# Reshaping a minibinder for a Roseobacter DUF2218 protein

The target is a DUF2218 domain-containing protein from Roseobacter.

Target sequence: MDMSKLTGTFATPFAAKYMTQLCKHWAHKGAAEWTDTAGSVTLPFGHLSFQATEDRLMATVTLAEGSDATTAKEVMDSHLQRFAFREGFEQMQWADTG

Starting binder: MSPREALEREDRYVRRRVDDVDREIKRRPGASPKEVVEIARRKFEEYKKIKPLRYHAEEIEDRLEDFEEAGSFEPEQMIRFLRGITSPY

Co-folded model of the target and the binder:
């Protein structure tokens, strides 16, 4: 079984705020843990790992078997479009490794 | 009732309440961002008196505070934000 990984980045001074909002939102829907600078969420389509710095949010998605990258990117981007409404966010800068 | 079933019932309830908020805001074209937040806050305060929320109360409050602090937004952004609380992911 191959585990595909995707990495998305979003340059923003509010990275930790958005990470916390994402983790809190998903805590009712799956396993979620976070600190001031890092977060981890398990969802049916895969595992999400977050890193937040003063100027960047990085998300690493490890896809579950049978899940596709397009769906995972759309979920991440649509959530950030909502939380980052102040910035007119449309999509992360995605990089695939497969 | 299982926790998953209880969450799904609350999801449906909240979705309908957000639709109610959306309809009231649409009856007031030109409402300011402050007025839009006040409409939503007032309606959710009324709903909590009728049926307290088990899962989503904190997130709804936090999101309304976000829009209140922003002070500038399109009403559709707030409604989409509130609807997103009950998405399957």
């Amino acid at each position: 079984m191959d585990m595909s990984k995707l990495t998305g980045t979003f340059a923003t001074p509010f990275a930790a705020k958005y990470m916390t909002q994402l983790c809190k939102h998903w805590a009712h829907k799956g396993a979620a843990e976070w600190t001031d600078t890092a977060g981890s969420v398990t969802l049916p389509f895969g595992h999400l790992s977050f890193q937040a710095t003063e100027d960047r949010l990085m998300a690493t998605v490890t896809l579950a078997e049978g899940s596709d990258a397009t769906t995972a990117k759309e979920v991440m981007d649509s959530h950030l479009q909502r939380f980052a409404f102040r910035e007119g966010f449309e999509q992360m800068q995605w990089a695939d490794t497969g | 009732m299982s926790p998953r079933e209880a969450l799904e019932r609350e999801d449906r309830y909240v979705r309908r309440r957000v639709d109610d908020v959306d309809r009231e805001i649409k009856r007031r074209p030109g409402a300011s961002p402050k007025e839009v937040v006040e409409i939503a806050r007032r309606k959710f305060e009324e709903y909590k008196k009728i049926k307290p929320l088990r899962y989503h109360a904190e997130e709804i409050e936090d999101r309304l505070e976000d829009f209140e602090e922003a002070g500038s937004f399109e009403p559709e952004q707030m409604i989409r934000f509130l609807r997103g609380i009950t998405s399957p992911y």

Every structure and every effect on binding described here is computed, not measured.

## Helix 3 and its neighbors

Binder Ala70, in helix 3, rests against target Phe85 and Arg86. What does the swap A70E do?

Result: Predicted affinity decreases. Glu70 keeps the Phe85 contact and forms a salt bridge with Arg86, so the contacts offer no clear explanation. The spot may prefer a small side chain.

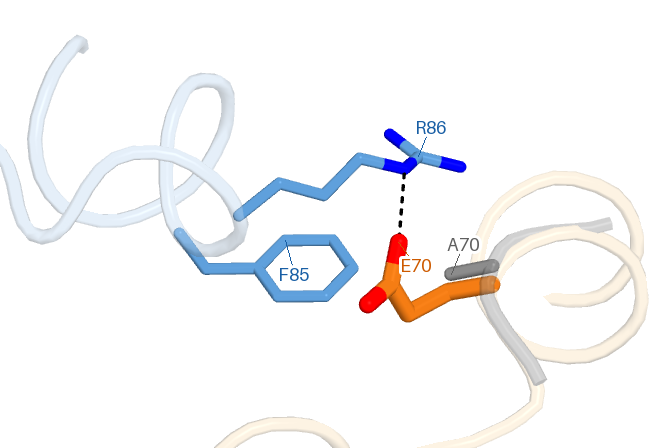
A70E beside target Phe85 and Arg86, with the old side chain gray, the new one orange and target residues blue. Here and below, any dashes link polar atoms that lie close in one sampled model; only those that persist from model to model count as bonds in the text.

Gln77, in binder helix 4, grazes target Phe85. The binder's tail residue, Tyr89, lies against target Pro44, Phe45 and Val75 and makes backbone hydrogen bonds to His25, Trp26 and His79. How does Q77F with Y89E fare?

Result: The mutant ranks far worse. It cannot be placed reliably on the target, so its contacts are unknown.

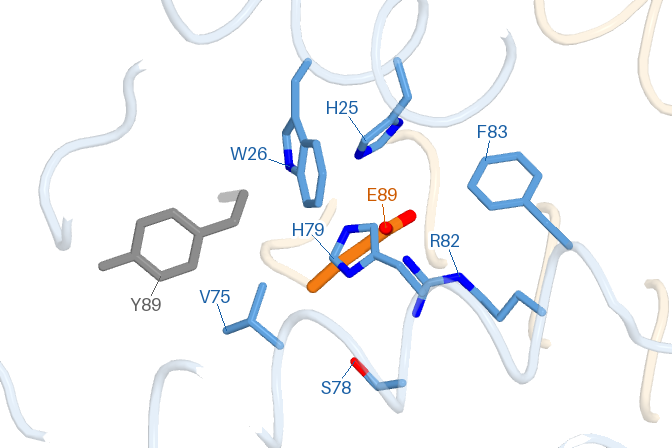
Y89E, laid onto the earlier pose, with target His25, Trp26, Val75 and His79.

In binder helix 3, Glu59 touches and hydrogen-bonds to target His25. Binder Asp66 forms salt bridges with target Lys17 and Arg86 and a hydrogen bond with Gln21. What about E59D plus D66L?

Result: Predicted affinity drops sharply, and the pose is uncertain. Leucine cannot pair with positive charges, a plausible cost, though shortening residue 59 may also matter.

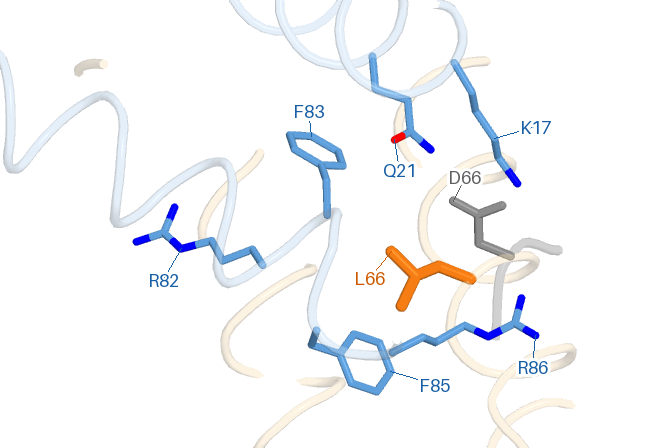
D66L with target Lys17, Gln21 and Arg86.

Binder Phe73, in a loop, brushes target Phe85. What if F73W accompanies E59T, at the contact with target His25?

Result: The pair is computed to be highly unfavorable, with no trustworthy pose. Threonine may be too short to bond with His25, or tryptophan too bulky for the loop.

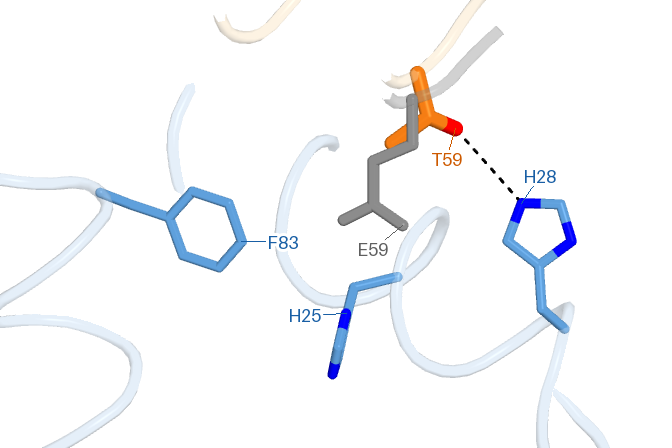
E59T with target His25, His28 and Phe83.

Binder Phe67 leans on target Phe85 from helix 3, while binder Phe81 covers target Arg82, Phe83 and Phe85 from helix 4. What follows from F67I and F81A?

Result: The mutant is predicted to bind more weakly. Ile67 still meets Phe85, but Ala81 hardly reaches the target. Poorer packing may outweigh a new salt bridge between binder Asp11 and target Lys29.

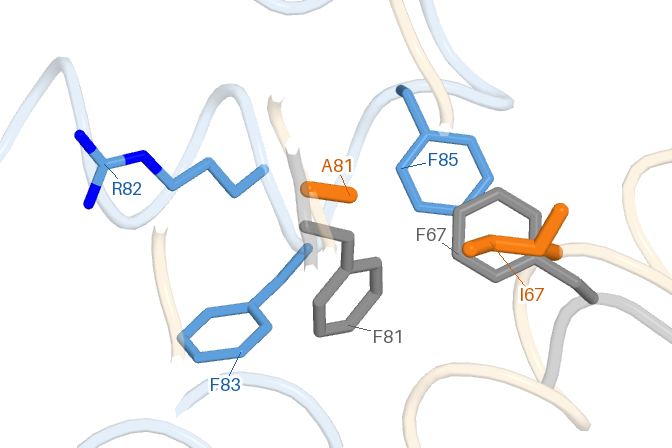
F81A and F67I with target Arg82, Phe83 and Phe85.

Binder Asp66 links to target Lys17, Gln21 and Arg86. What does D66S do alone?

Result: It ranks worse. Ser66 only skims target Phe85 and Arg86, suggesting that this basic patch needs the aspartate's negative charge.

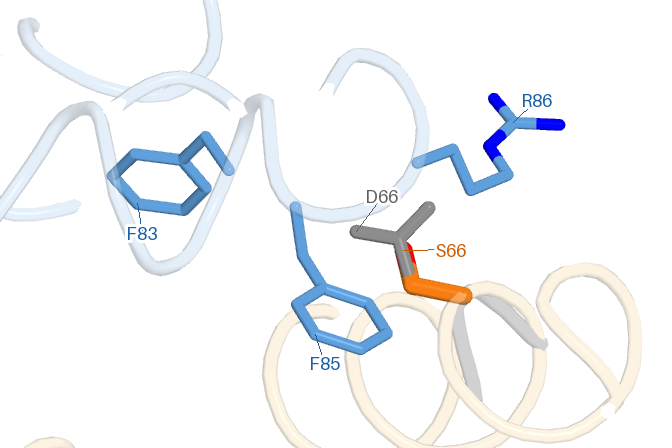
D66S near target Phe83, Phe85 and Arg86, with the old binder laid onto the new pose.

## Around target His25

In helix 3, binder Arg63 hydrogen-bonds to target His25, touches Phe83 and sits near the like-charged Arg82. In helix 4, binder Ile85 makes a backbone hydrogen bond to target Lys29. How does R63T with I85V compare?

Result: Predicted affinity increases, and this mutant replaces the starting design as the template for further swaps. Thr63 has no stable target contact, and Val85 only grazes His25 and Lys29. Relief of the repulsion between the arginines is a likely reason.

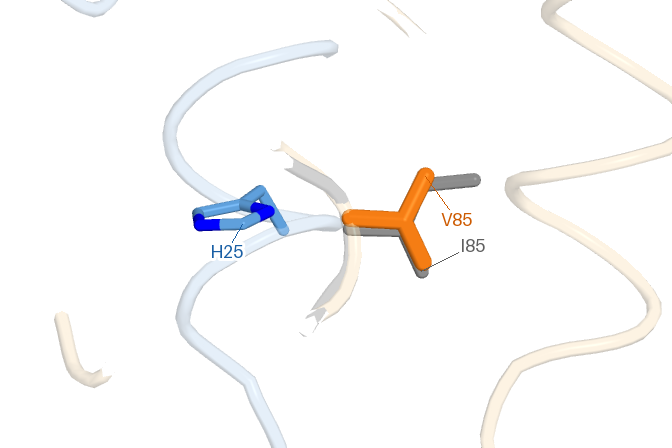
I85V beside target His25.

With binder Val85 just brushing target His25 and Lys29, what does the reversal V85I do?

Result: The mutant is superior by the score and becomes the template. Ile85 touches those residues just as lightly, so contacts do not explain the gain. R63T is now the only difference from the start, which shows it is favorable by itself.

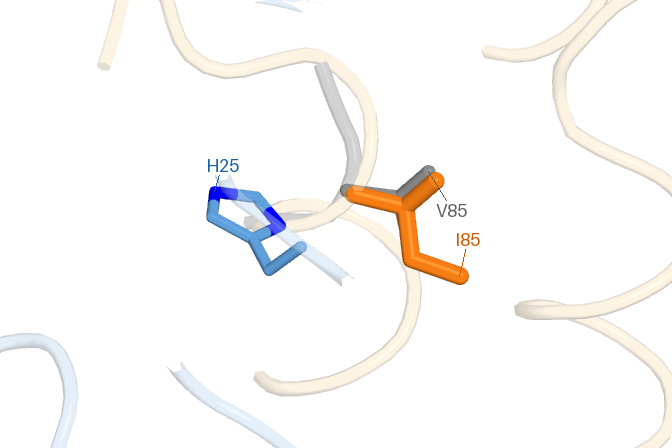
V85I beside target His25.

## The face toward target Arg82 and Phe85

Binder Arg80, in helix 4, lies against target Arg82, and binder Tyr89 against target Pro44, Phe45 and Val75. What comes of R80Y with Y89Q?

Result: Weaker binding is predicted. Tyr80 still meets Arg82, but Gln89 loses the nonpolar contacts and the backbone bond to target Trp26. Either swap could be responsible.

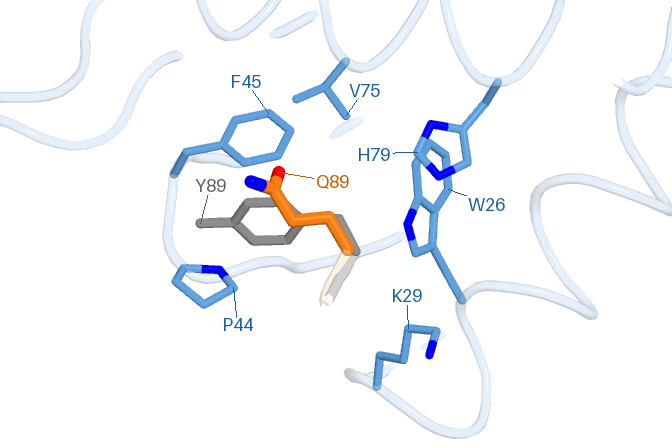
Y89Q with target Trp26, Pro44, Phe45 and Val75.

Binder Leu7, in helix 1, skims target His28. What if L7I accompanies R80Y, opposite target Arg82?

Result: This mutant ranks worse. Both positions keep their contacts, while binder Tyr89 loses its bond to target Trp26. Tyr80 is the common suspect, though it is never tested alone.

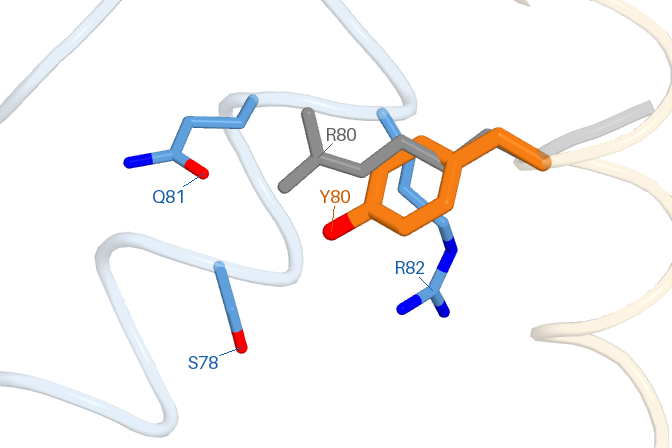
R80Y with target Ser78, Gln81 and Arg82.

Binder Phe67 sits against target Phe85. How does the larger ring of F67W fare?

Result: Predicted affinity falls steeply. Trp67 still contacts Phe85, so no lost contact accounts for it. The extra bulk may fit poorly.

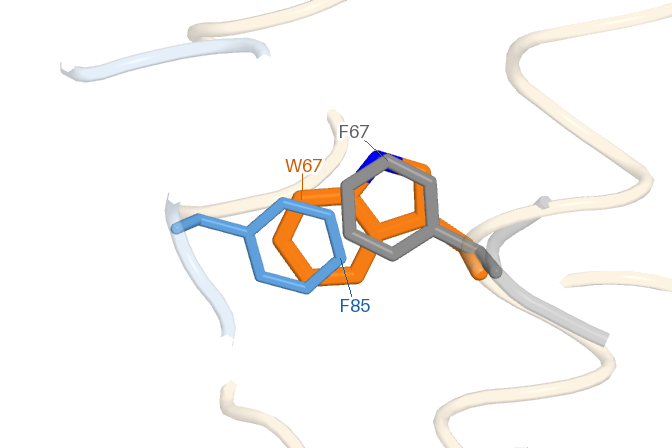
F67W beside target Phe85.

Binder Ala70 meets target Phe85 and Arg86, while binder Tyr89 spans the site around target Phe45. What about A70Q with Y89M?

Result: The pair is far inferior by the score. Gln70 keeps both neighbors, and Met89 keeps target Pro44, Phe45 and His79 but loses Val75, His25 and Trp26. Crowding at 70 or a looser tail could each contribute.

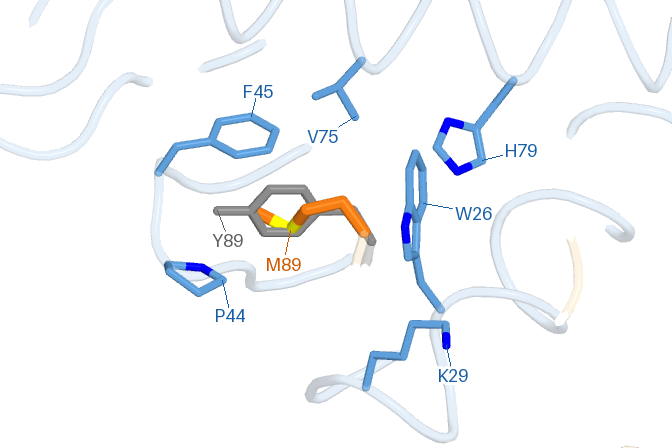
Y89M with target Pro44, Phe45, Val75 and His79.

Binder Glu69, in helix 3, grazes target Arg86, and binder Arg80 touches target Arg82. What do E69D and R80K change?

Result: The ranking is about level, and the template stays. Both swaps preserve charge and contacts, which probably explains it.

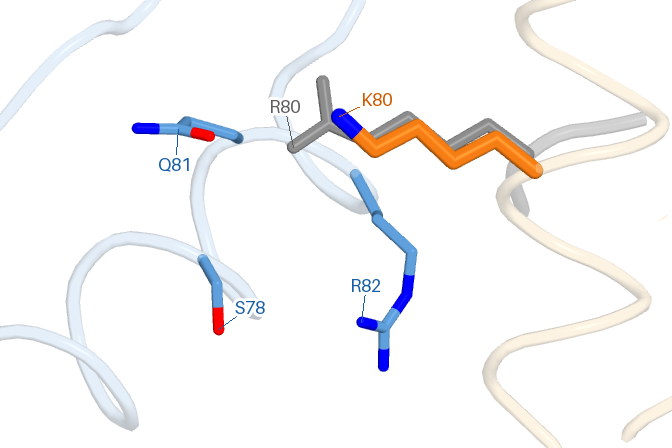
R80K with target Ser78, Gln81 and Arg82.

Binder Gly84, in helix 4, scarcely reaches target His25 and Arg82. What does adding a ring with G84Y do?

Result: Predicted affinity is essentially unchanged, and the swap is not kept. Tyr84 rests on Arg82, which also gains a salt bridge from binder Glu59. Losses elsewhere, including binder Asp62's bridge to target Lys24, may offset this.

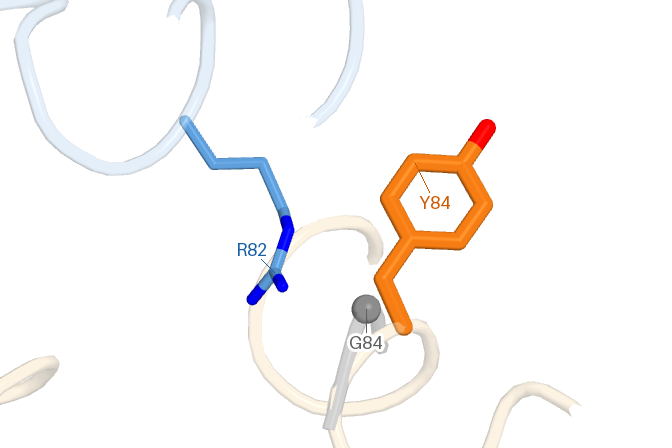
G84Y beside target Arg82.

## The acidic side of helix 3

Binder Glu58 pairs with target Lys24, and binder Asp66 with target Lys17 and Arg86. How does E58L with D66G rank?

Result: Far worse. Leu58 makes no lasting contact, Gly66 hardly meets the target, and binder Asp62 also lets go of Lys24. The loss of these charge pairs is the likely cause, and glycine may loosen the helix.

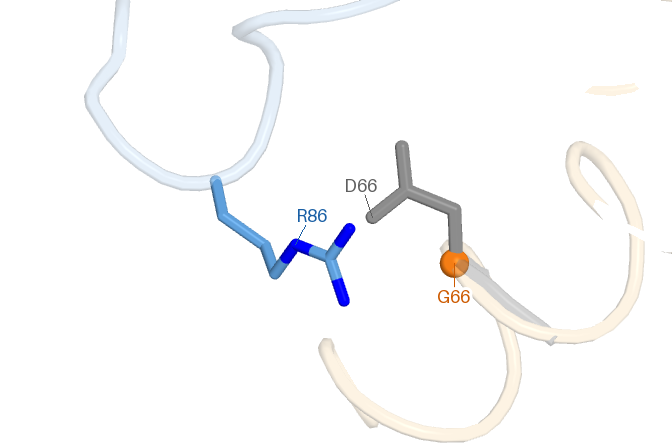
D66G near target Arg86, with the old binder laid onto the new pose.

Binder Glu59 hydrogen-bonds to target His25, and Pro88, in the binder's tail, brushes target Lys29. What happens with E59H and P88E?

Result: The pair is computed to be unfavorable. His59 touches His25 without the hydrogen bond, and Glu88 gains no salt bridge. Binder Glu58 and Asp62 both lose target Lys24, so a weakened polar network may be to blame.

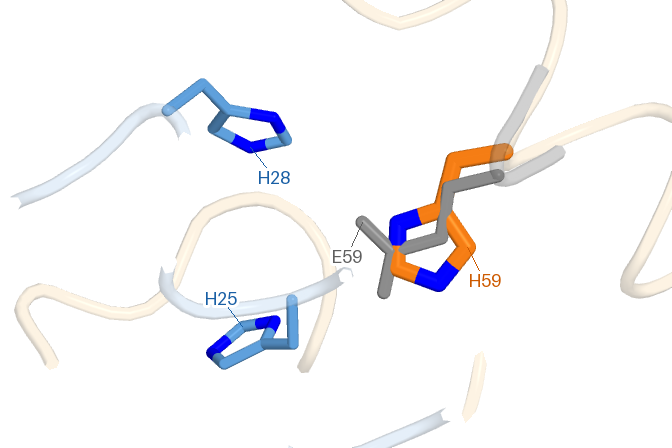
E59H with target His25 and His28.

## Helix 4 and the tail

Binder Phe81 covers target Arg82, Phe83 and Phe85, and binder Tyr89 covers target Pro44, Phe45 and Val75. What if F81M and Y89T remove both rings?

Result: The mutant ranks about the same and is not kept. Met81 holds the same neighbors. Thr89 gives up the packing but retains backbone bonds to target His25, Trp26 and His79, suggesting that neither ring is indispensable.

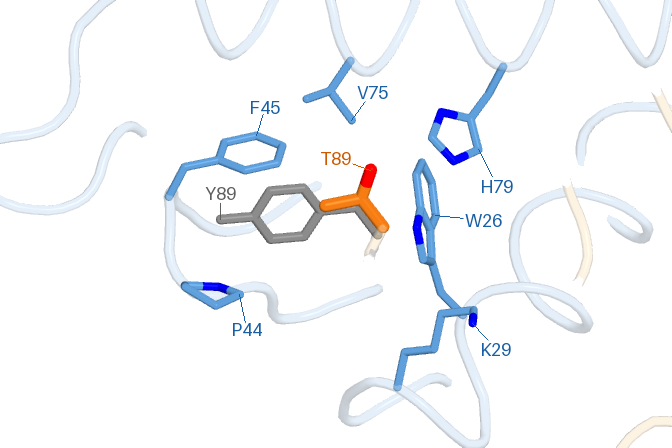
Y89T with target Trp26, Phe45, Val75 and His79.

Ser87, in the binder's tail, makes a backbone hydrogen bond to target Lys29. What does S87D do alongside F81N, which replaces the ring facing target Arg82, Phe83 and Phe85?

Result: The mutant is predicted to bind more tightly and becomes the template. Asn81 touches Arg82 and hydrogen-bonds to its backbone, while Asp87 keeps the Lys29 bond and adds a salt bridge to Arg82. Together these seem to outweigh the lost ring contacts and binder Tyr89's lost bond to target His25, but neither swap can be credited alone.

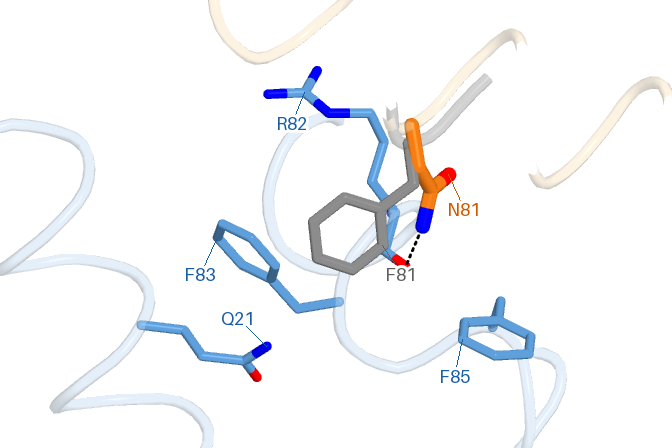
F81N with target Gln21, Arg82, Phe83 and Phe85.

Binder Tyr89 now rests on target Phe45 and Val75, with a backbone bond to His79. What does removing its hydroxyl with Y89F do?

Result: Predicted affinity holds steady, and the template stays. Phe89 keeps those contacts and adds target Pro44 and a backbone bond to His25. The hydroxyl appears to contribute little.

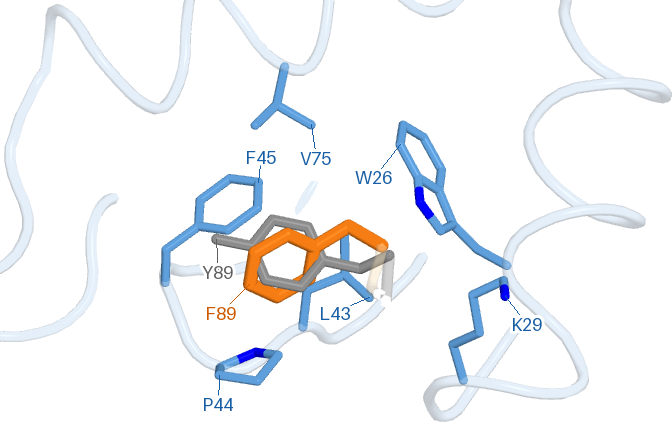
Y89F with target Pro44, Phe45 and Val75.

## The whole interface

The best design carries R63T, F81N and S87D. It ranks far better than the start, and its interface is predicted with confidence.

Best design: MSPREALEREDRYVRRRVDDVDREIKRRPGASPKEVVEIARRKFEEYKKIKPLRYHAEEIEDTLEDFEEAGSFEPEQMIRNLRGITDPY

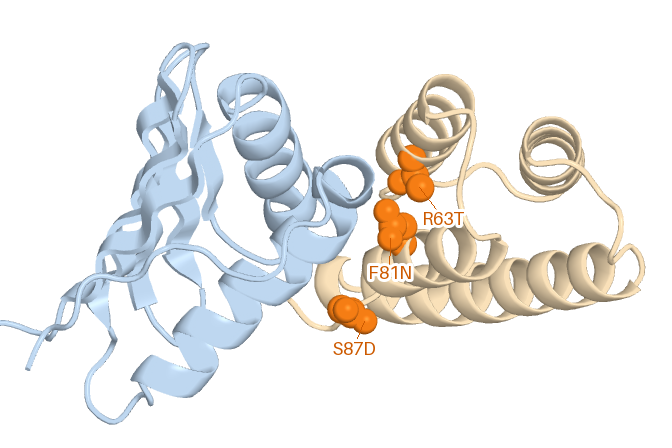
The final complex, with the target pale blue, the binder pale orange and side chains that differ from the start as orange spheres.

The predictions favor a binder that meets this target's lysines and arginines with acids. Binder Asp66, facing target Lys17, Gln21 and Arg86, has the clearest support, since every mutant replacing it ranks worse. Binder Glu58 and Asp62 pair with target Lys24, and binder Glu69 with target Arg86. Near target Arg82, the predictions prefer neutral threonine to arginine at binder position 63, and favor Asn81 together with Asp87. Binder Glu59 looks worth keeping for its bond to target His25, although it is only ever changed alongside another residue.

Against target Phe85, the favored binder side chains are phenylalanine at 67 and a small alanine at 70, while isoleucine outranks valine at 85. The tail makes backbone bonds to target Lys29 and His79, and binder position 89 accepts tyrosine, phenylalanine or, alongside Met81, threonine. The predictions argue against stripping acids from helix 3, enlarging binder residues 67 or 70 and, less certainly, placing tyrosine at 80.